# Designing an antibody Fv against a phage tail assembly chaperone

Our target is a phage tail assembly chaperone from Kaistia.

Here is its sequence: MATREDPDEATRFVWDAFWCLTTDRPVGFATGPIPWTAIDRFAIRHRLDDADSFERFHALIRAMDSTYLDHLEREREKARKDQPHNGNA

And here is the starting Fv, with VH and VL each numbered sequentially: VH: EVQLVESGGGLVQPGGSLRLSCAASGFTDSFLGLHWVRQAPGKGLEWVAATYELFGYKTYADSVKGRFTISADTSKNTAYLQMNSLRAEDTAVYYCARPESIISRSMAYWGQGTLVTVSS VL: DIQMTQSPSSLSASVGDRVTITCRASQSSVIFVAWYQQKPGKAPKLLIYSDTNLQSGVPSRFSGSRSGTDFTLTISSLQPEDFATYYCQQVGSDSTFGQGTKVEIK

Computed backbone of the complex, before any changes:
């Protein structure tokens, strides 16, 4: 982005980027983080390739991803604790 | 089971204020996001606002920016829409709606709606 | 904001007909589109999410497709319960609905 005049536009860009990137997660036993390479390729395509722009973008995506992954782990822990136990039935 | 229930609709004069509530129950997932969508009598759907409390992210349709405020109390699984400076064109049934997952952001669950009438 | 222009505004069709409804996004930045069915006095019902994915419990006669900024809902063989109003929704940072398409019995 060559010119920035509205903080809400930057927030929208990162928000939309996160949703585009969340489909690139590793699929398997558990939900993994968005890969660094996916974040890098997204940044390059949107011309966020100078050091300051990339570092800021990557940090914001990683923070959102960490928040989301922590949320998923808390929900998994809650589901485990709430399961009925049939061991002595 | 899964339920969204709106409340707080009613008759109000132009320039007045009203607060809508949306109580969520029966969901096994945390309160990830909640949307308000309105429908004027005989008209189509209009998205109004959303809050994603996990991320502290709120967004509004241009038609309501500066007049409406969306908020939530996650301990009560309840979202709110504070509507100020109401106009006749805000007259509508207001639905709250929730996506199945944060990824899709499509409204899989809907309440039955609460009517807001803005009239002299 | 991205505007969604939906067409037609209404159509008349018979049971068994193939019905096609189109939405066009005003900007190429559109991410995903969802489709909803609404009957009088009822809340909308999600049919299609993420352009092409069928929501659980929705019959396979419903399908969604995308070409650039053009999005299409197709009902391959219209049934009596399909007479309703249909809406597209773009799902991005701000969300917007199309104006709706009323599908009426001929």

Every structure and outcome we discuss comes from computation, and none has been measured in the laboratory.

## 1. VH p.Phe31Lys

We begin in CDR-H1 with VH p.Phe31Lys, which is expected to give a stronger binder than the starting design. The phenylalanine has no steady contact with the target, whereas the lysine lies against target His71, perhaps because a long, flexible side chain reaches where a rigid ring cannot.

Other contacts shift too. VH Phe55 gains target Phe18, VL Phe32 gains target Thr23, and VH Ile102 trades target Trp19 for His71, while VH Ser30 loses its hydrogen bond to target Glu75. We carry the lysine forward.

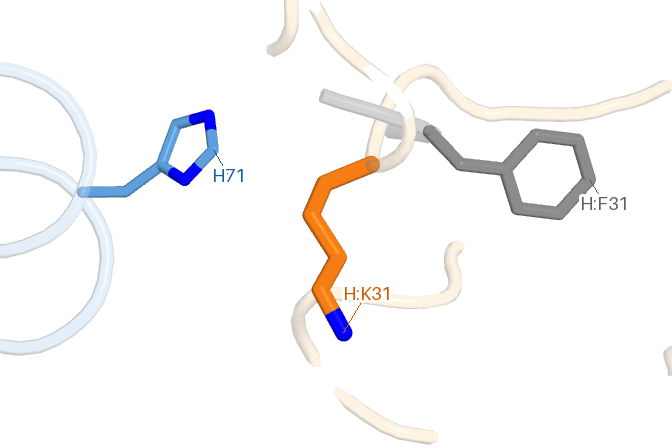
VH p.Phe31Lys beside target His71, with the old side chain gray, the new one orange and the target's residues blue. The close-ups each come from a single predicted structure, whose polar contacts are dashed; some don't hold up in repeat predictions, and the text doesn't count them.

## 2. VH p.Lys31Gly

At the same position, VH p.Lys31Gly is expected to make a weaker binder than the best design so far. Glycine only grazes target His71, and VH Ile102 moves from that histidine back to target Trp19. VH Tyr52 loses target Trp19, and VH Ile103 loses target Thr22. So the lysine seems to contribute something beyond the removal of a ring, and it stays.

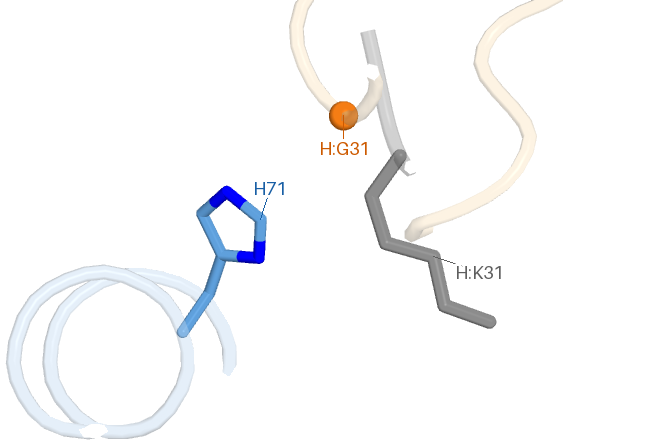
VH p.Lys31Gly, shown with target His71.

## 3. VH p.Thr28Ser

With VH p.Thr28Ser, also in CDR-H1, predicted binding is about the same. Threonine brushes target Glu75, and serine brushes target Glu75 and Lys78, while VH Phe55 loses target Phe18. The methyl group apparently matters little at this fringe, and we keep threonine.

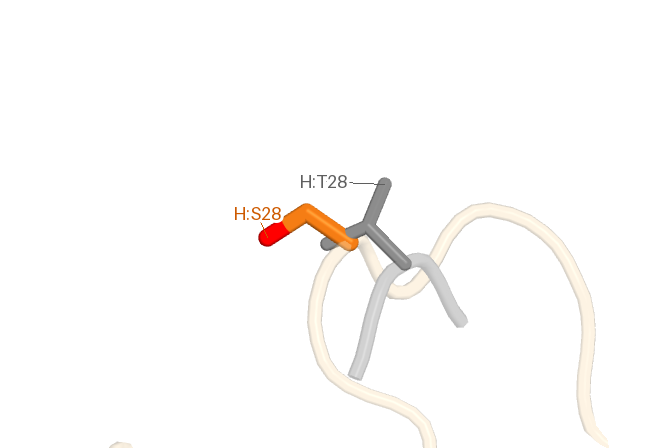
VH p.Thr28Ser, with no target residue near enough to draw.

## 4. VH p.Asp29Ser, p.Tyr57Asn and p.Arg105Ser

This design combines VH p.Asp29Ser, p.Tyr57Asn and p.Arg105Ser, one in each VH CDR, and is expected to be a much weaker binder. It cannot be placed reliably on the target, so we can only ask what the old residues provide.

VH Asp29 hydrogen-bonds to target His71, VH Tyr57 rests on target Thr11 and Trp15, and VH Arg105 lies against target Trp19. Small polar replacements plausibly give up too much of that contact, though we cannot single one out. None is kept.

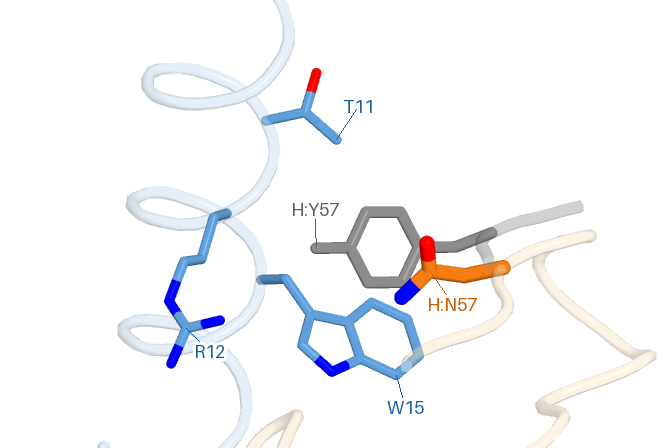
VH p.Tyr57Asn with target Thr11, Arg12 and Trp15.

## 5. VH p.Asp29Gly

Now take VH p.Asp29Gly alone: we expect a weaker binder. The aspartate sits near the like charge of target Glu75, so you might think removing it would help. But it also fits against target His71 and Glu75 and hydrogen-bonds to the histidine, while glycine holds no steady contact.

VH Lys31 and Ile102 lose target His71 as well, although VH Leu32 picks it up and VH Ile102 gains target Trp19. The aspartate's contacts appear to outweigh any repulsion, and it remains.

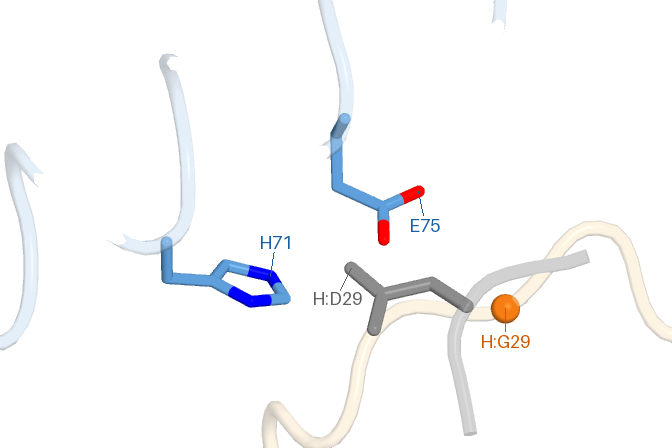
VH p.Asp29Gly with target His71 and Glu75.

## 6. VH p.Leu54Tyr, p.Phe55Leu and p.Ile103Arg

Here VH p.Leu54Tyr and p.Phe55Leu in CDR-H2 join VH p.Ile103Arg in CDR-H3, and the result is expected to be a far weaker binder. No trustworthy model of the complex emerges.

In the best design so far, VH Leu54 meets target Thr67 and His71; VH Phe55 sits among target Trp15, Phe18, Met64 and Thr67; and VH Ile103 meets target Thr22 and Tyr68. Altered shapes and a new positive charge may disrupt this largely nonpolar fit, but their effects cannot be separated. We leave all three behind.

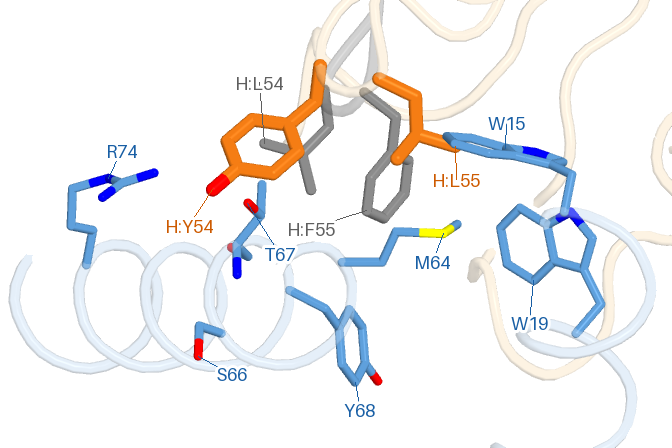
VH p.Phe55Leu and p.Leu54Tyr, laid onto the earlier design's pose, with target residues including Trp15, Trp19, Met64, Thr67 and Tyr68.

## 7. VH p.Lys31Pro and p.Tyr52Leu, VL p.Ile31Val

Together, VH p.Lys31Pro, VH p.Tyr52Leu and VL p.Ile31Val are expected to yield a weaker binder. Proline gives up the lysine's contact with target His71, and VH Asp29 loses its hydrogen bond there. In CDR-H2, the leucine touches target Trp15 in place of the tyrosine's contact with Trp19. In CDR-L1, valine preserves the contacts with target Asp16 and Cys20. That makes the VH substitutions the likelier causes, though neither is isolated, and we keep none of the three.

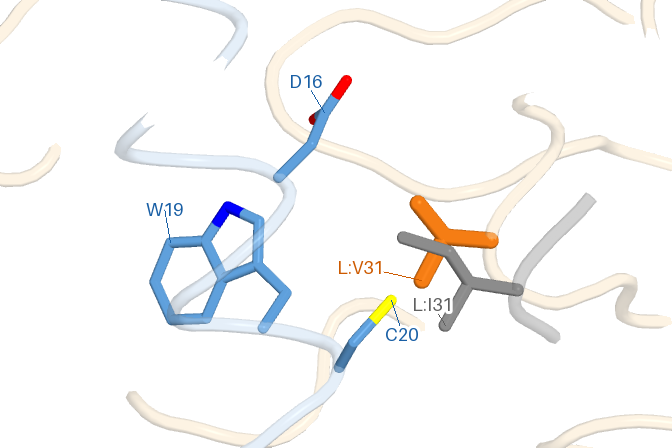
VL p.Ile31Val with target Asp16, Trp19 and Cys20.

## 8. VL p.Val30Asn

In CDR-L1, VL p.Val30Asn is expected to produce a stronger binder. Valine makes no lasting contact, but asparagine settles against target Cys20, which neighboring VL Ile31 gives up. Its amide can donate and accept hydrogen bonds, which may suit a spot close to target His46. This becomes the best design so far.

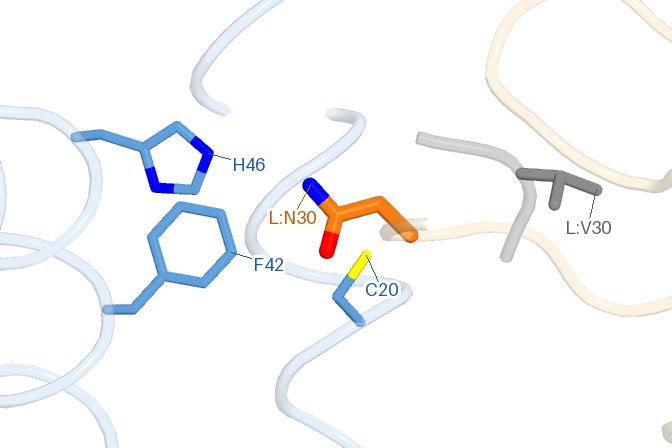
VL p.Val30Asn with target Cys20, Phe42 and His46, the old binder laid onto the new pose.

## 9. VH p.Tyr52Ile

Back in CDR-H2, VH p.Tyr52Ile is expected to leave us with a much weaker binder. Tyrosine here spans target Trp15 and Trp19, while isoleucine reaches only Trp19. These tryptophans lie about a helical turn apart, and a broad aromatic ring probably covers them better than a short, branched side chain. Tyrosine stays.

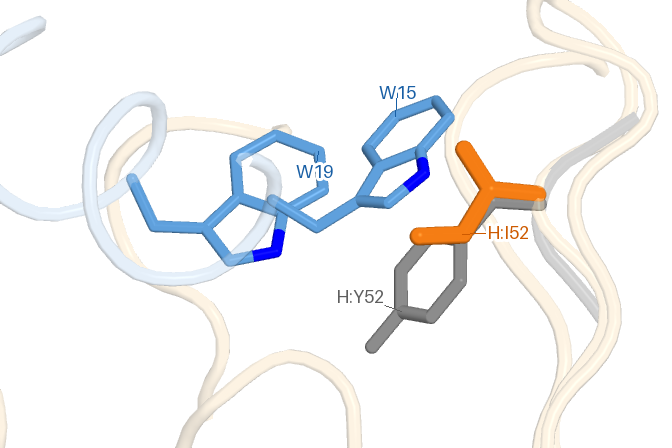
VH p.Tyr52Ile with target Trp15 and Trp19.

## 10. VL p.Asp94Leu

What about VL p.Asp94Leu in CDR-L3? We expect an equally strong binder, more or less. The aspartate's salt bridge to target Arg12 gives way to leucine resting against the same arginine. Meanwhile, VH Arg105 gains a salt bridge to target Asp16, and VL Phe32 gains target Cys20. These exchanges may simply balance, and the best design so far is unchanged.

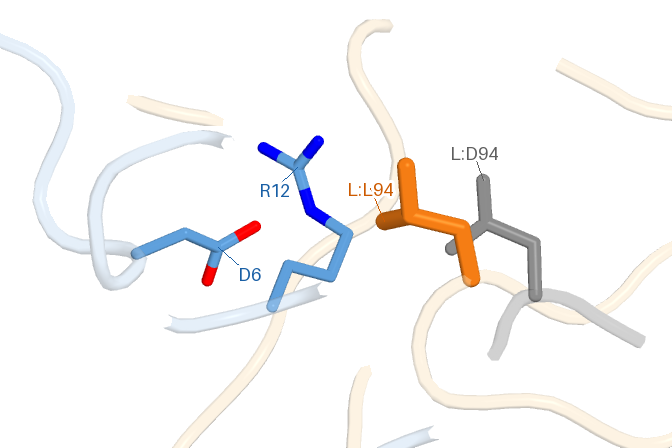
VL p.Asp94Leu with target Asp6 and Arg12.

## 11. VH p.Leu34Met and p.Ile103Glu, VL p.Asp94Leu

A design carrying VH p.Leu34Met, VH p.Ile103Glu and VL p.Asp94Leu is expected to be a much stronger binder. VH position 34, in CDR-H1, has no steady target contact before or after. At VH position 103, glutamate keeps target Thr22 and exchanges Tyr68 for Trp19. VL Leu94 again replaces the salt bridge to target Arg12 with packing.

Elsewhere, framework residue VH Lys65 gains a salt bridge to target Asp8, and VH Ile102 shifts from target His71 to Trp19. Against that, VH Tyr52 loses target Trp19, VH Phe55 loses target Phe18, and VH Lys31 approaches the like charge of target Arg74.

Since VL Leu94 alone changes little, the gain presumably involves one or both VH substitutions, or the combination. We carry all three forward.

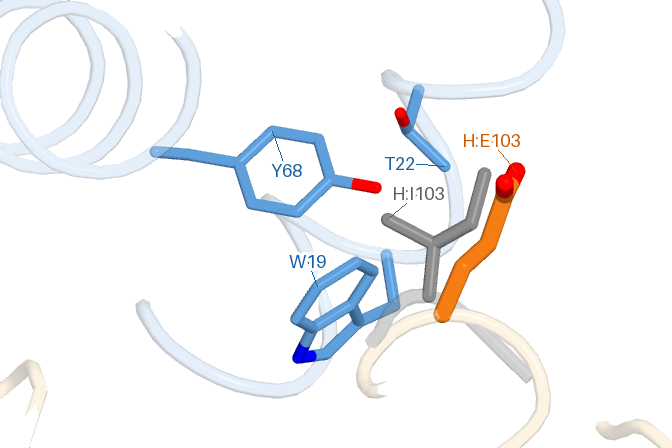
VH p.Ile103Glu with target Trp19, Thr22 and Tyr68.

## 12. VH p.Tyr52Ile

On this new background, VH p.Tyr52Ile is expected to give a weaker binder. Both side chains touch target Trp15, but VH Glu103 loses target Thr22 while VL Ser93 gains target Trp15. The penalty is smaller than before, possibly because tyrosine no longer spans both tryptophans. We still retain the ring.

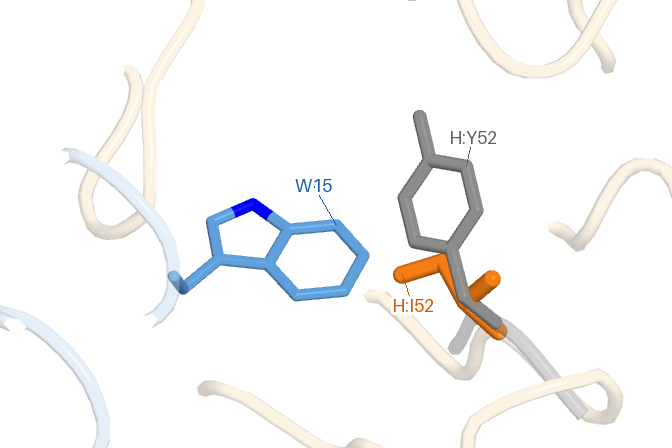
VH p.Tyr52Ile beside target Trp15.

## 13. VL p.Gly92Leu

In CDR-L3, VL p.Gly92Leu leaves expected binding essentially unchanged. Glycine skims target Asp16, leucine presses against it, and VL Ser93 gains target Trp15. A hydrocarbon beside a carboxylate probably earns little despite the extra contact, and glycine stays.

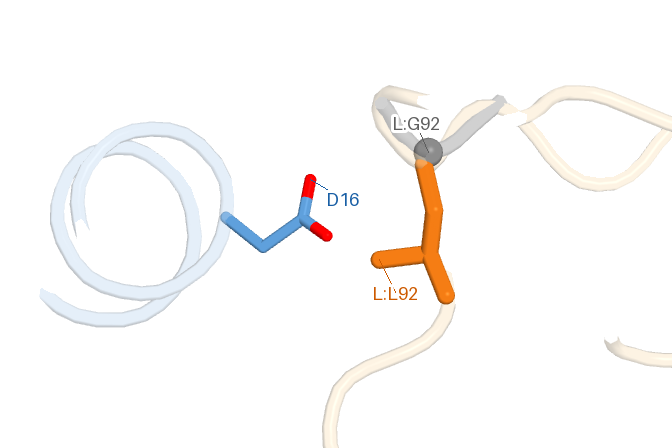
VL p.Gly92Leu beside target Asp16.

## 14. VL p.Ile31Asn

With VL p.Ile31Asn in CDR-L1, we expect neither a stronger nor a weaker binder. By now the isoleucine has no steady target contact, and asparagine only just reaches target Asp16, while VL Phe32 loses target Cys20. The position looks peripheral on this background, and we keep isoleucine.

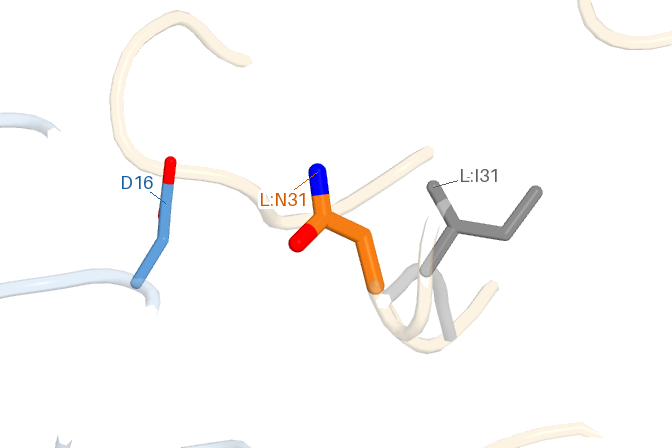
VL p.Ile31Asn beside target Asp16.

## 15. VL p.Ser29Val

In the same loop, VL p.Ser29Val is expected to give a binder of similar strength. Neither residue engages the target consistently, so the added hydrophobic surface seems to have nothing to work with. Serine remains.

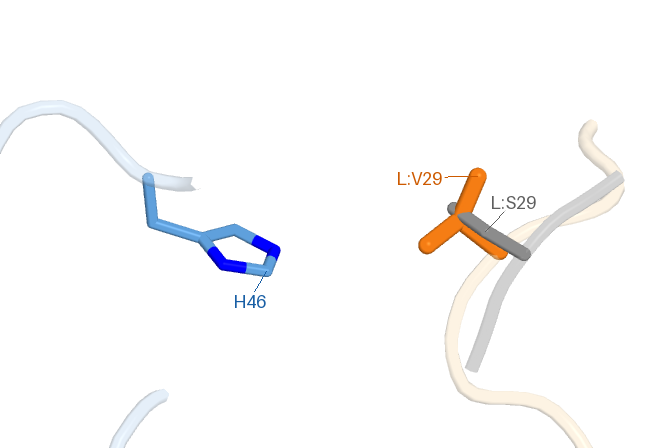
VL p.Ser29Val with target His46.

## 16. VL p.Val33Leu

Further along CDR-L1, VL p.Val33Leu makes no appreciable difference to predicted binding. Both side chains lack steady contact with the target, and the Fv apparently tolerates the extra carbon. We stay with valine.

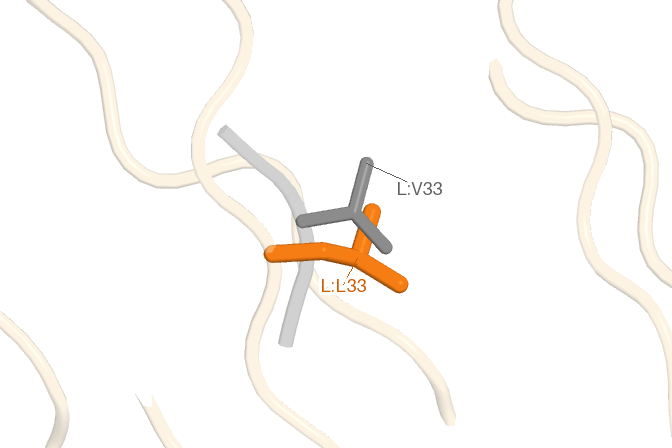
VL p.Val33Leu, with no target residue close enough to show.

## 17. VH p.Phe55Met

Returning to CDR-H2, the design with VH p.Phe55Met is expected to be a weaker binder. Phenylalanine nestles among target Trp15, Trp19, Met64, Thr67 and Tyr68. Methionine keeps most of these neighbors, swapping target Trp19 for Phe18. Hydrophobicity alone therefore seems insufficient: a flat, rigid ring may fill this aromatic patch better than a flexible chain. Phenylalanine stays.

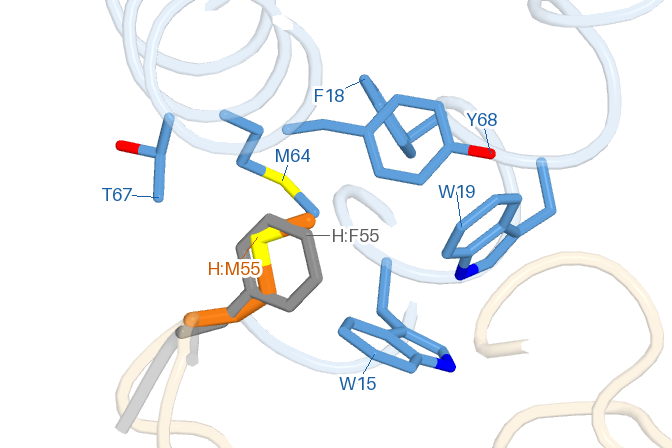
VH p.Phe55Met among target Trp15, Phe18, Trp19, Met64, Thr67 and Tyr68.

## 18. VH p.Tyr52Ile, VL p.Ser29Val and p.Gly92Leu

Combine VH p.Tyr52Ile with VL p.Ser29Val and p.Gly92Leu, and we expect a weaker binder. VH Ile52 still touches target Trp15, VL Val29 makes no steady contact, and VL Leu92 meets target Cys20, where glycine only skims Asp16.

VH Glu103 gains a hydrogen bond to target Tyr68 but loses Trp19, VH Ile102 loses target Tyr68, and VL Ile31 gains target Thr23. Since each VL substitution is about neutral alone, while VH p.Tyr52Ile is unfavorable, losing the tyrosine is the likely cause. None is retained.

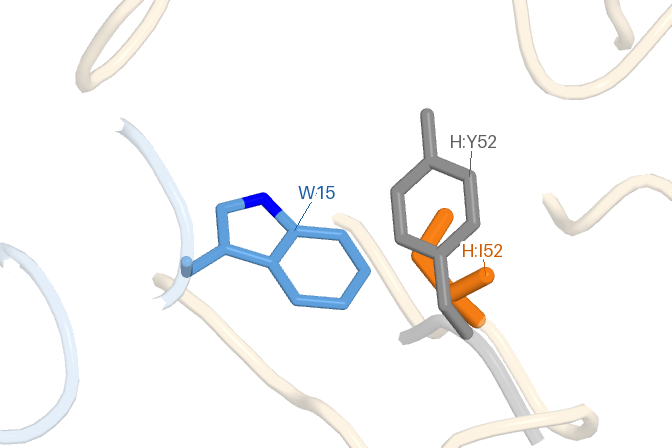
VH p.Tyr52Ile, shown with target Trp15.

## What this target wants from a binder

The best design overall is design 11, expected to be a much stronger binder than our starting Fv. It carries VH p.Phe31Lys, p.Leu34Met and p.Ile103Glu, with VL p.Val30Asn and p.Asp94Leu.

Here is its sequence: VH: EVQLVESGGGLVQPGGSLRLSCAASGFTDSKLGMHWVRQAPGKGLEWVAATYELFGYKTYADSVKGRFTISADTSKNTAYLQMNSLRAEDTAVYYCARPESIESRSMAYWGQGTLVTVSS VL: DIQMTQSPSSLSASVGDRVTITCRASQSSNIFVAWYQQKPGKAPKLLIYSDTNLQSGVPSRFSGSRSGTDFTLTISSLQPEDFATYYCQQVGSLSTFGQGTKVEIK

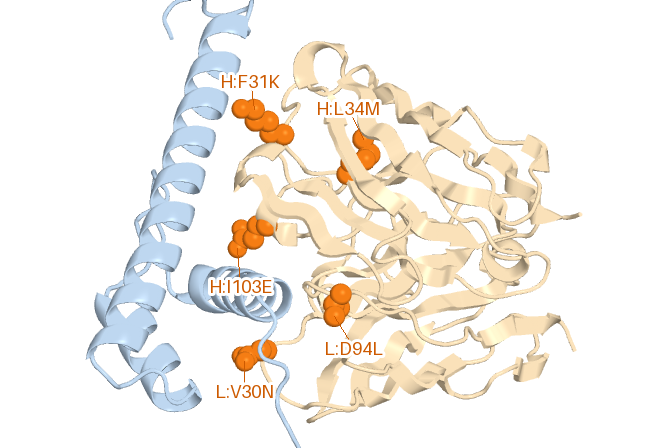
The whole final complex, with the target pale blue, the binder pale orange and side chains that differ from the start as orange spheres.

The predictions favor aromatic and hydrophobic side chains against the helical surface formed by target Trp15, Trp19, Met64, Thr67 and Tyr68. The clearest evidence is for the rings of VH Tyr52 and Phe55. VH Leu54, Tyr57, Ile102 and Arg105 add packing around them, though none is tested alone. VH Glu103, against target Trp19 and Thr22, is favored as part of a set with VH Met34 and VL Leu94.

Around that center, the predictions favor polar side chains that reach the target: a hydrogen-bonding VH Asp29 and a long VH Lys31 at target His71, and VL Asn30, which in the final model touches target Cys20 and hydrogen-bonds to His46. VL Ser93 hydrogen-bonds to target Asp16, VH Lys65 pairs with target Asp8, and target Arg12 accepts either aspartate or leucine at VL position 94.

The predictions argue against trading the central rings for nonaromatic side chains, or cutting VH positions 29 and 31 back to glycine. They also offer little reward for extra hydrophobic bulk at VL positions 29, 33 and 92.